Side-chain substitutions in a nanobody designed against a FeoA-like protein

The target was a ferrous iron transporter FeoA-like domain-containing protein from Bacillota, and the binder was a nanobody (VHH). However plausible they seem, the structures and binding effects described here were all computed, and none was measured.

Target sequence: MNQHPIPLNQLPIGQKANITTISSDGRIKRRMHDLGLIDGTEIKPLYKSPAGNPVAYLIRGAVIALRSDISENIIVSLS

Starting nanobody: EVQLLESGGGEVQPGGSLRLSCAASGFTFSSYIMSWYRQAPGKQREWVSTIQSDGSTYYAESVKGRFTISRDNAKNTLYLQMSSLRAEDTAVYYCAREEELEYEEIAPIQRVWGQGTLVTVKP

Structure prediction before any mutation:
Amino acid sequence: MNQHPIPLNQLPIGQKANITTISSDGRIKRRMHDLGLIDGTEIKPLYKSPAGNPVAYLIRGAVIALRSDISENIIVSLS
Amino acid sequence: EVQLLESGGGEVQPGGSLRLSCAASGFTFSSYIMSWYRQAPGKQREWVSTIQSDGSTYYAESVKGRFTISRDNAKNTLYLQMSSLRAEDTAVYYCAREEELEYEEIAPIQRVWGQGTLVTVKP
């Protein structure tokens, strides 16, 4: 099993991982926390827009679209 | 007008099976990502399964191996085959059309919802 920290926007569709670091701050970080995007949370990309960005993610049973300039600041570890 | 109408819910014994259907109208069904969600009394609505327009399927861990999502584009119908049902599967099940993704920093995905069909797993 290869565990390697990567930005969330590099996680392939269908592959689950756990959030290890969120480097955004202020309003964006509060918004993320309100939606359940916190350290330790399991996350899985489900599908992409036709242009490839944004991407829809499964988070604690909810589906949330994240633009790549947001997801690049979320570091995940593969399980 | 976009309409989603679920059917197939009912009462079933633990370990039993049910097949849910969702009849879709008012849009090009084959072009959309479709999902099932469920809501138990007093709980938040939770994701169950998604099928993409290309047929790819994804499942919540709690139902993986027991539920199968499928679609019949010729009949504009989404299905959920449920087996090995448990008490915790009791919920109202909703069909959803996933909306096109907005180019926003963070966006909860808006969905078109059906009215739901009740599944009750009895002892």

Numbering runs sequentially along each chain and follows no antibody scheme. The starting design laid its CDR3 along a target strand, where binder E105, A107 and I109 made backbone hydrogen bonds with target R67, A65 and V63, respectively. E105 also formed a salt bridge with target R27, while I106 sat among target R31, M32, L66 and I70, between the strand and the helices. Binder I33, E98 and L101 gathered around target Y47, and framework W47 lay against target L46, L58 and G61.

Each variant was made from, and compared with, the baseline, meaning the best design up to that point.

1. Q52I replaced a CDR2 glutamine that only grazed target L46 and Y47. Predicted binding was improved, and the variant became the baseline. I52 rested against target P50, although binder L101 lost contact with target V55 and A56. A branched hydrocarbon probably suited the nonpolar proline ring better than an amide did.

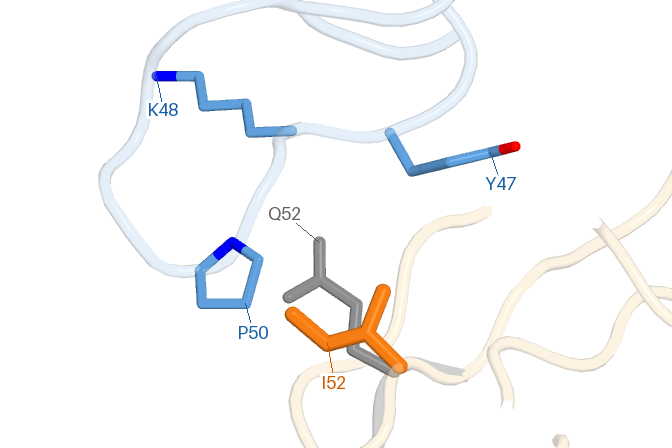
Q52I near target Y47, K48 and P50, with the old binder laid onto the new pose, the old side chain in gray, the new one in orange and target residues in blue. Only one of the repeated predictions is pictured each time, with dashes for its possible hydrogen bonds; the text counts only contacts that most of the models share.

2. Y103D and E104G changed neighbors in CDR3, where the tyrosine had leaned on target N53 and R67 and the glutamate had hardly reached R67. The pair was inferior by the score and was dropped. D103 held no steady contact, G104 stayed marginal, and binder E105 lost its backbone hydrogen bond to target R67. Removing the ring or loosening the backbone with glycine may have frayed this end of the strand pairing.

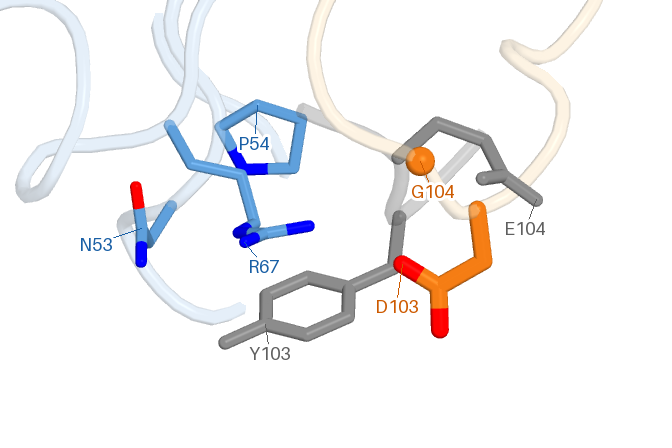
Y103D and E104G beside target N53, P54 and R67.

3. I106V shortened the CDR3 side chain lodged against target R31, L66 and I70. It was computed to be unfavorable, so isoleucine stayed. Valine touched the same residues, while contacts shifted around binder W47, Y58 and R111. The local partners do not explain the loss, though a side chain one carbon smaller may have filled the space less snugly.

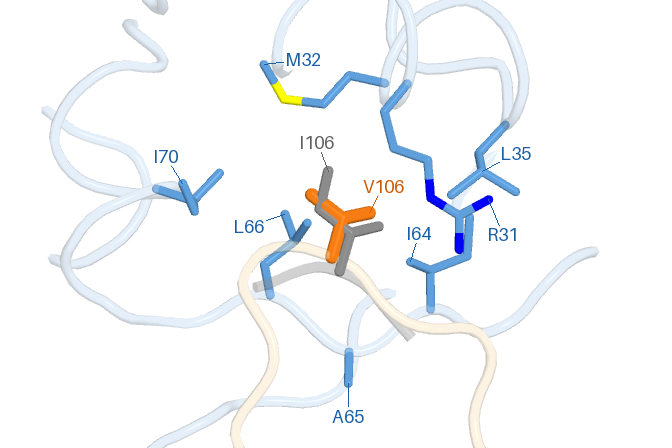
I106V among target R31, M32, L35, L66 and I70.

4. L101F and E105F put aromatic rings into CDR3. L101 had contacted target Y47, S49 and P54, while E105 had paired with target R27, bonded to the R67 backbone and touched I70. The variant was predicted to destabilize the complex and was set aside. It could not be placed reliably on the target, so its contacts are unknown. Phenylalanine cannot form the salt bridge, but crowding at position 101 is also possible.

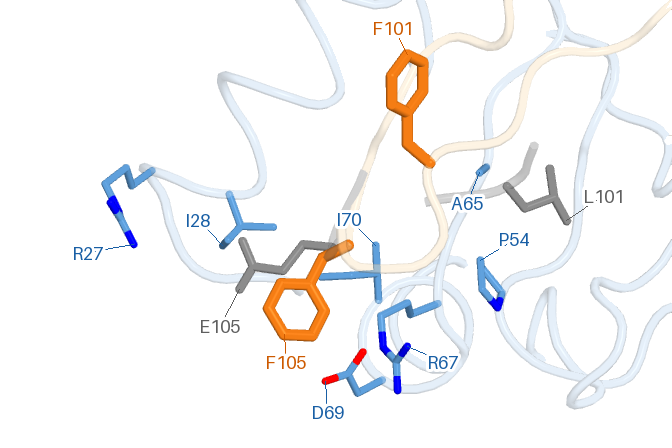
L101F and E105F with target R27, P54, A65, R67 and I70.

5. P108Y exchanged a CDR3 proline that lightly brushed target R31, L35, V63 and I64. Predicted binding was reduced, and the baseline stood. No dependable pose emerged. Since this proline lay between the backbone-bonded A107 and I109, it may have held the loop in shape, or there may have been no room for tyrosine.

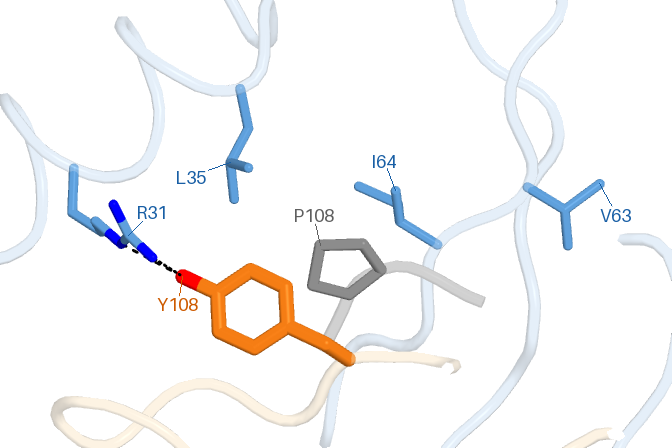
P108Y near target R31, L35, V63 and I64.

6. E102G and R111L removed opposite charges from CDR3. The glutamate had scarcely met target P54, and the arginine had lain against target V63. This variant was far superior by the score, and both substitutions were carried forward. The new residues kept those partners. Elsewhere, binder D54 reached target P50, E98 hydrogen-bonded to target Y47 and L101 regained target A56, while I109 drew away from target A56 and I64. Leucine plausibly matched the nonpolar valine better, and glycine may have eased a turn, but neither was tested alone.

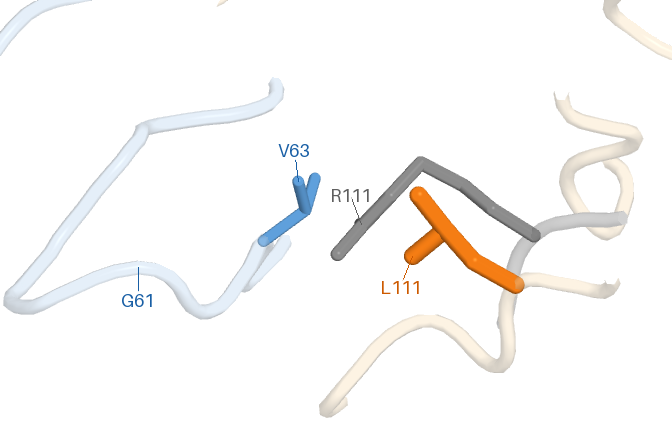
R111L beside target G61 and V63.

7. T50Y and Y103D altered a CDR2 threonine resting on target Y47 and a CDR3 tyrosine whose backbone now hydrogen-bonded to target R67. The combination was computed to be strongly unfavorable and was discarded. Its binding geometry was uncertain. A large ring at position 50 might have collided with target Y47, although Y103D, shared with variant 2, could equally have been responsible.

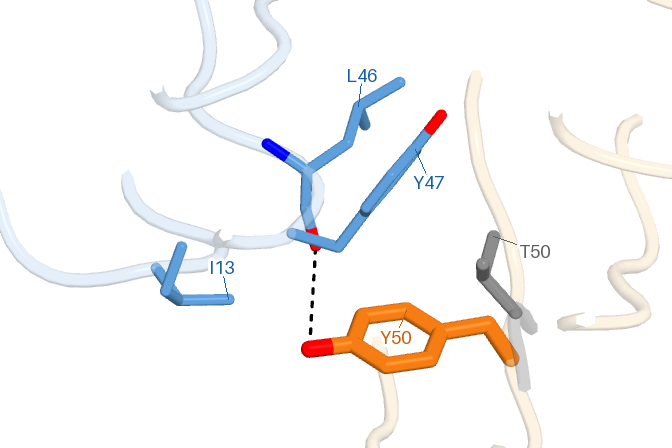
T50Y with target I13, L46 and Y47.

8. L101D and G102M replaced the leucine that contacted target Y47, S49, P54 and A56 and the glycine at the fringe of P54. Predicted binding was greatly reduced, and neither was kept. Neither new residue maintained a contact, and the links from binder D54 to target P50 and from Y103 to target R67 disappeared. Aspartate is costly to bury and probably suited this largely nonpolar patch poorly, while methionine may have restricted the turn.

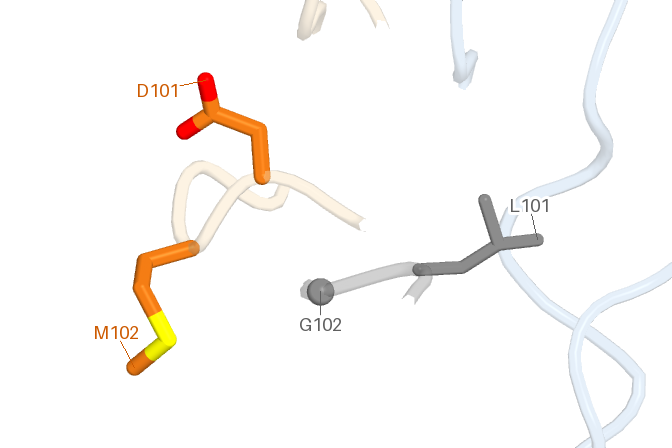
L101D and G102M, with the old binder laid onto the new pose and no target residue close enough to draw.

9. I106V was applied to the current baseline, in which isoleucine still met target R31, L66 and I70. The result was far inferior by the score, and isoleucine was retained. Valine kept those partners and added target M32 and L35, yet binder L101 lost target Y47 and A56, and D54 lost target P50. Perhaps the loop shifted to seat the shorter side chain, at a cost elsewhere. Touching more residues need not mean fitting better.

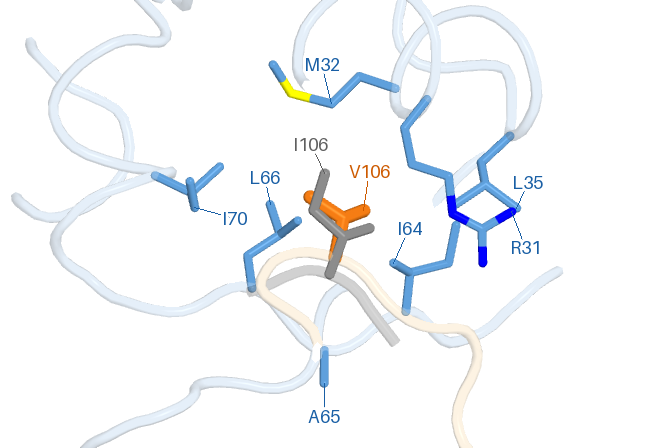
I106V surrounded by target R31, M32, L35, L66 and I70.

10. Y58W enlarged a CDR2 aromatic residue that lay against target Y47. Predicted binding was essentially unchanged, so the baseline remained. Tryptophan spread over target I13, Y47 and K48, while binder E105 came near the like charge of target D69. These effects may have offset each other, or the position may simply have contributed little.

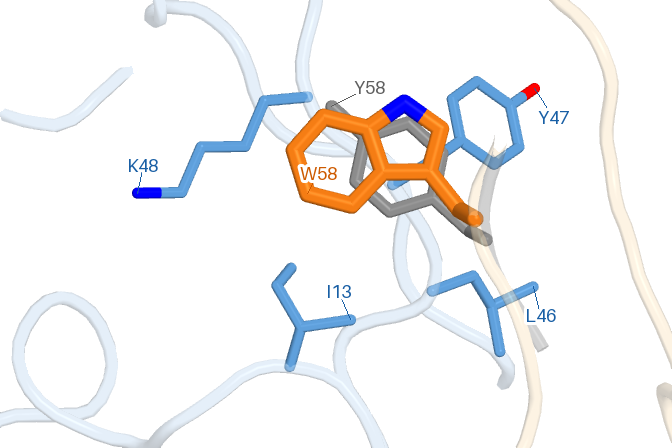
Y58W next to target I13, L46, Y47 and K48.

11. D54S took the charge from a CDR2 residue in contact with target P50. It was computed to be about neutral and was not adopted. Serine only skimmed the proline, suggesting that the contact made by aspartate was worth little in itself.

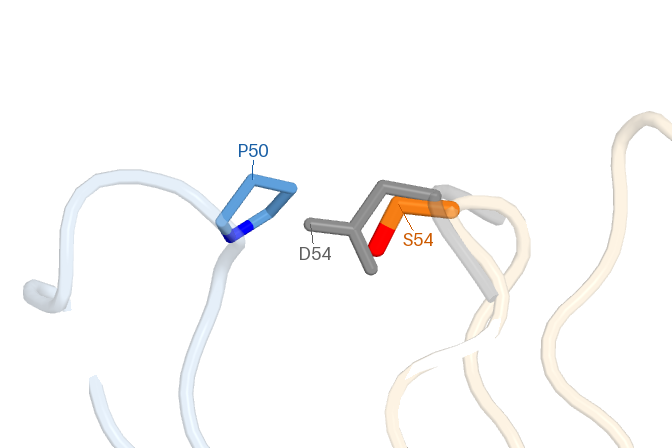
D54S beside target P50.

12. Y58T put a small polar residue in place of the ring touching target Y47. The variant was about level by the score, and tyrosine stayed. Threonine contacted target I13 and Y47 and hydrogen-bonded to the backbone of target L46. With both threonine and tryptophan tolerated, this position appeared to need no particular size.

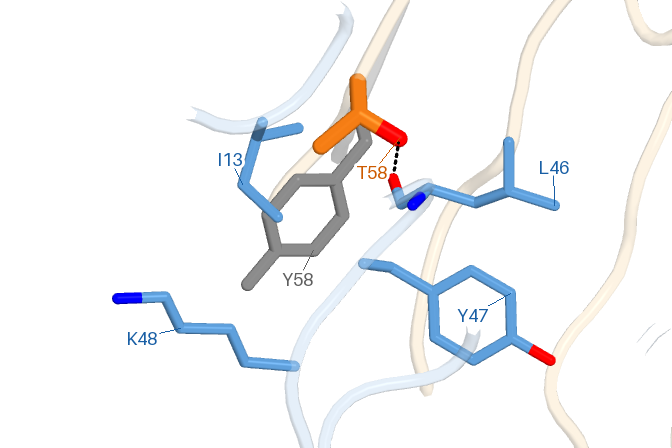
Y58T with target I13, L46, Y47 and K48.

13. E98A trimmed a CDR3 glutamate that both pressed against target Y47 and hydrogen-bonded to it. The substitution was predicted to stabilize the complex and joined the baseline. Alanine hardly reached the tyrosine, but binder I109 recovered its contact with target I64. The hydrogen bond may not have repaid the cost of partly withdrawing a carboxylate from water.

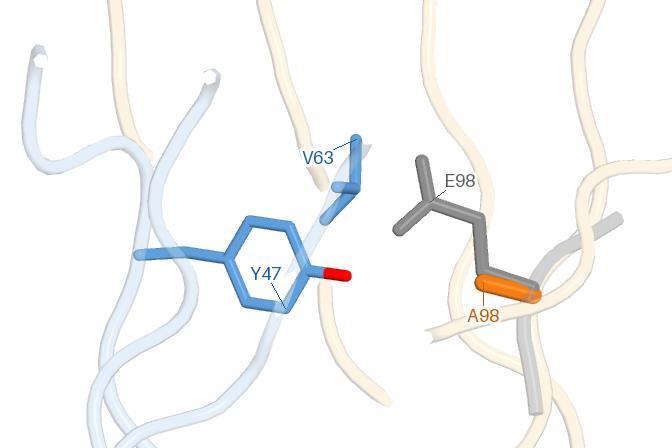
E98A near target Y47 and V63.

14. I33L moved the branch point of a CDR1 side chain lying on target Y47. Predicted binding was reduced, leaving the baseline as it was. Leucine touched the same tyrosine, so the contacts offer no explanation, though a finer difference in shape is possible.

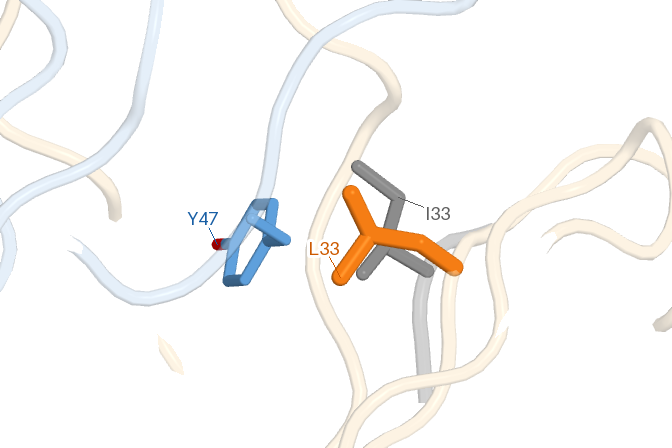
I33L beside target Y47.

15. Y58L and G102I replaced the tyrosine then contacting target I13 and Y47 and the glycine just within reach of target P54. The pair was predicted to destabilize the complex markedly and was rejected. Binder L58 kept only target Y47, and I102 gained nothing. As in variant 8, binder D54 lost target P50 and Y103 lost its bond to target R67. That recurrence, with the tolerance seen at position 58, points toward the loss of glycine without proving it.

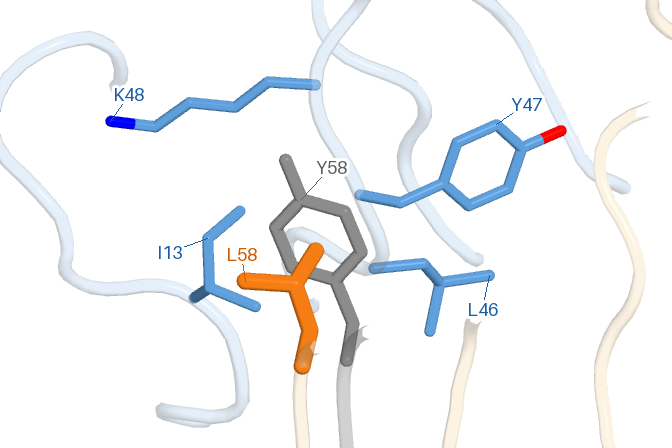
Y58L near target I13, L46, Y47 and K48.

16. I106K introduced a positive charge where isoleucine nestled against target R31, L66 and I70. It was computed to be highly unfavorable and went no further. The modelled placement was too uncertain to read contacts from. Lysine would probably have had to bury its charge among nonpolar side chains and beside an arginine.

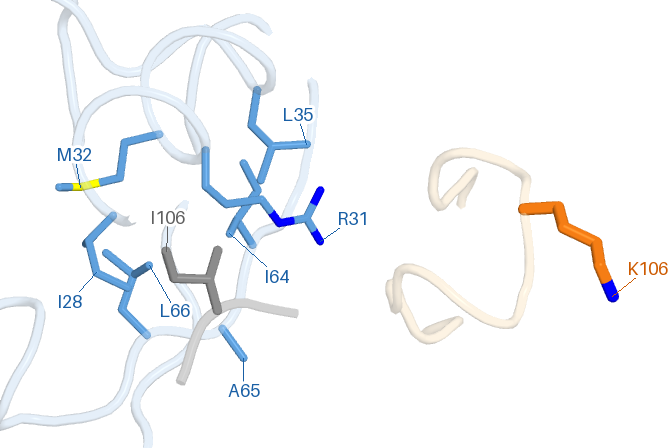
I106K, with the variant laid onto the earlier design's pose, among target I28, R31, M32, L35 and L66.

17. I109L changed a CDR3 residue that contacted target V63, I64 and A65 and shared a backbone hydrogen bond with V63. Predicted binding was practically unchanged, and isoleucine was kept. Leucine preserved the hydrogen bond but lay against target V63 alone, suggesting that backbone pairing mattered more here than exact side-chain shape.

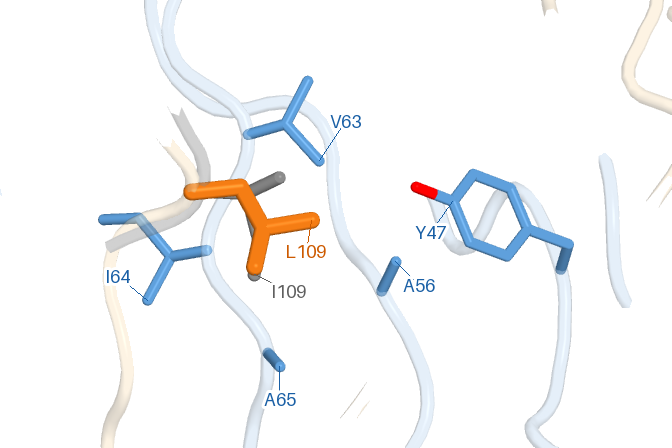
I109L with target A56, V63, I64 and A65.

18. I52Q and P108M restored the starting glutamine where isoleucine touched target Y47 and P50, and replaced the proline now resting on target L35. The variant was inferior by the score and was not retained. Q52 hydrogen-bonded to the backbone of target K48, while M108 made only glancing contact with target L35 and V63. Both positions gave up nonpolar packing, and variants 1 and 5 suggest that either could have contributed.

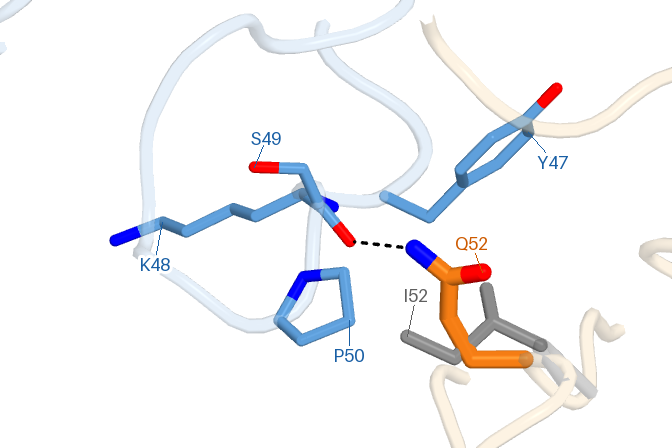
I52Q alongside target Y47, K48, S49 and P50.

19. I52Q and L101W replaced the isoleucine on target Y47 and P50 and the leucine on target Y47, S49, P54 and A56. Predicted binding was sharply reduced, and the baseline held. Q52 again bonded to the target K48 backbone, and tryptophan added target K48, V55 and A65 to the leucine's partners. However, binder D54 lost target P50 and I109 lost target I64. The bulky ring may have displaced its neighbors, but its effect cannot be separated from that of I52Q.

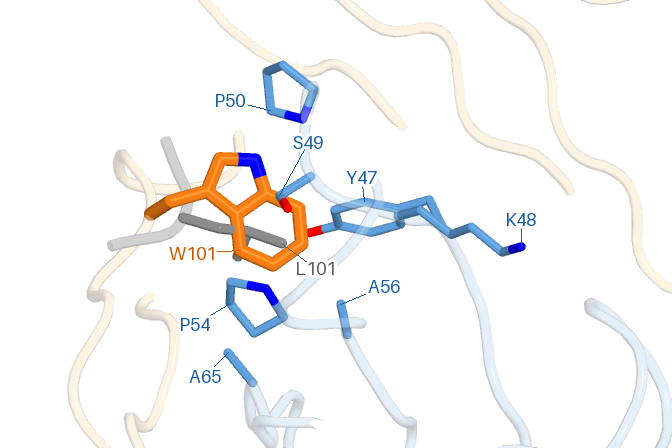
L101W among target Y47, K48, S49, P54, A56 and A65.

The best design overall was variant 13, which carried Q52I, E98A, E102G and R111L. It was far superior to the starting design by the score, and its interface was predicted with confidence.

Final nanobody: EVQLLESGGGEVQPGGSLRLSCAASGFTFSSYIMSWYRQAPGKQREWVSTIISDGSTYYAESVKGRFTISRDNAKNTLYLQMSSLRAEDTAVYYCARAEELGYEEIAPIQLVWGQGTLVTVKP

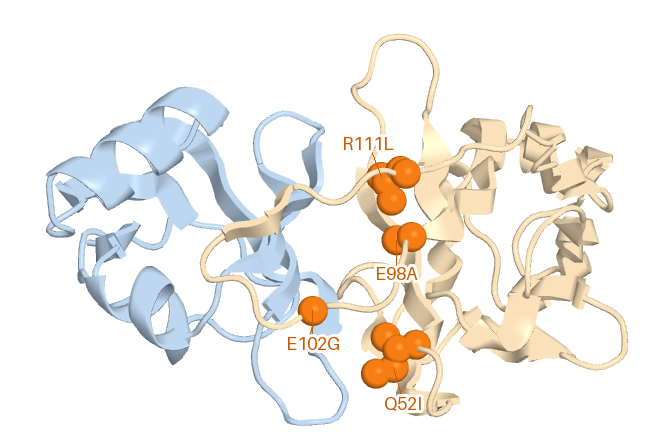
The whole final complex, with the target in pale blue, the binder in pale orange and the side chains that differ from the start as orange spheres.

Against this target, the predictions favored a CDR3 that paired its backbone with target V63, A65 and R67 through binder positions 109, 107 and 105. Along that stretch they preferred isoleucine at 106, against target R31, L66 and I70, over both valine and lysine. The best design also kept proline at 108 and a glutamate at 105 facing target R27, while position 109 accepted either isoleucine or leucine.

Around target Y47, P50 and P54, the predictions favored moderately sized, mostly nonpolar binder residues: I33, T50, I52 and L101, with alanine in place of glutamate at 98. Glycine at 102 and leucine at 111 were favored as a pair. Binder position 54 tolerated serine, and 58 tolerated threonine or tryptophan.

The predictions argued against shortening or charging position 106, putting tyrosine at 108 and swapping isoleucine for leucine at 33. With less certainty, because the substitutions came in pairs, they also disfavored aromatic rings at 50, 101 and 105, aspartate at 101 or 103, and large side chains at 102. A close nonpolar fit appeared to matter more than extra contacts or side-chain hydrogen bonds.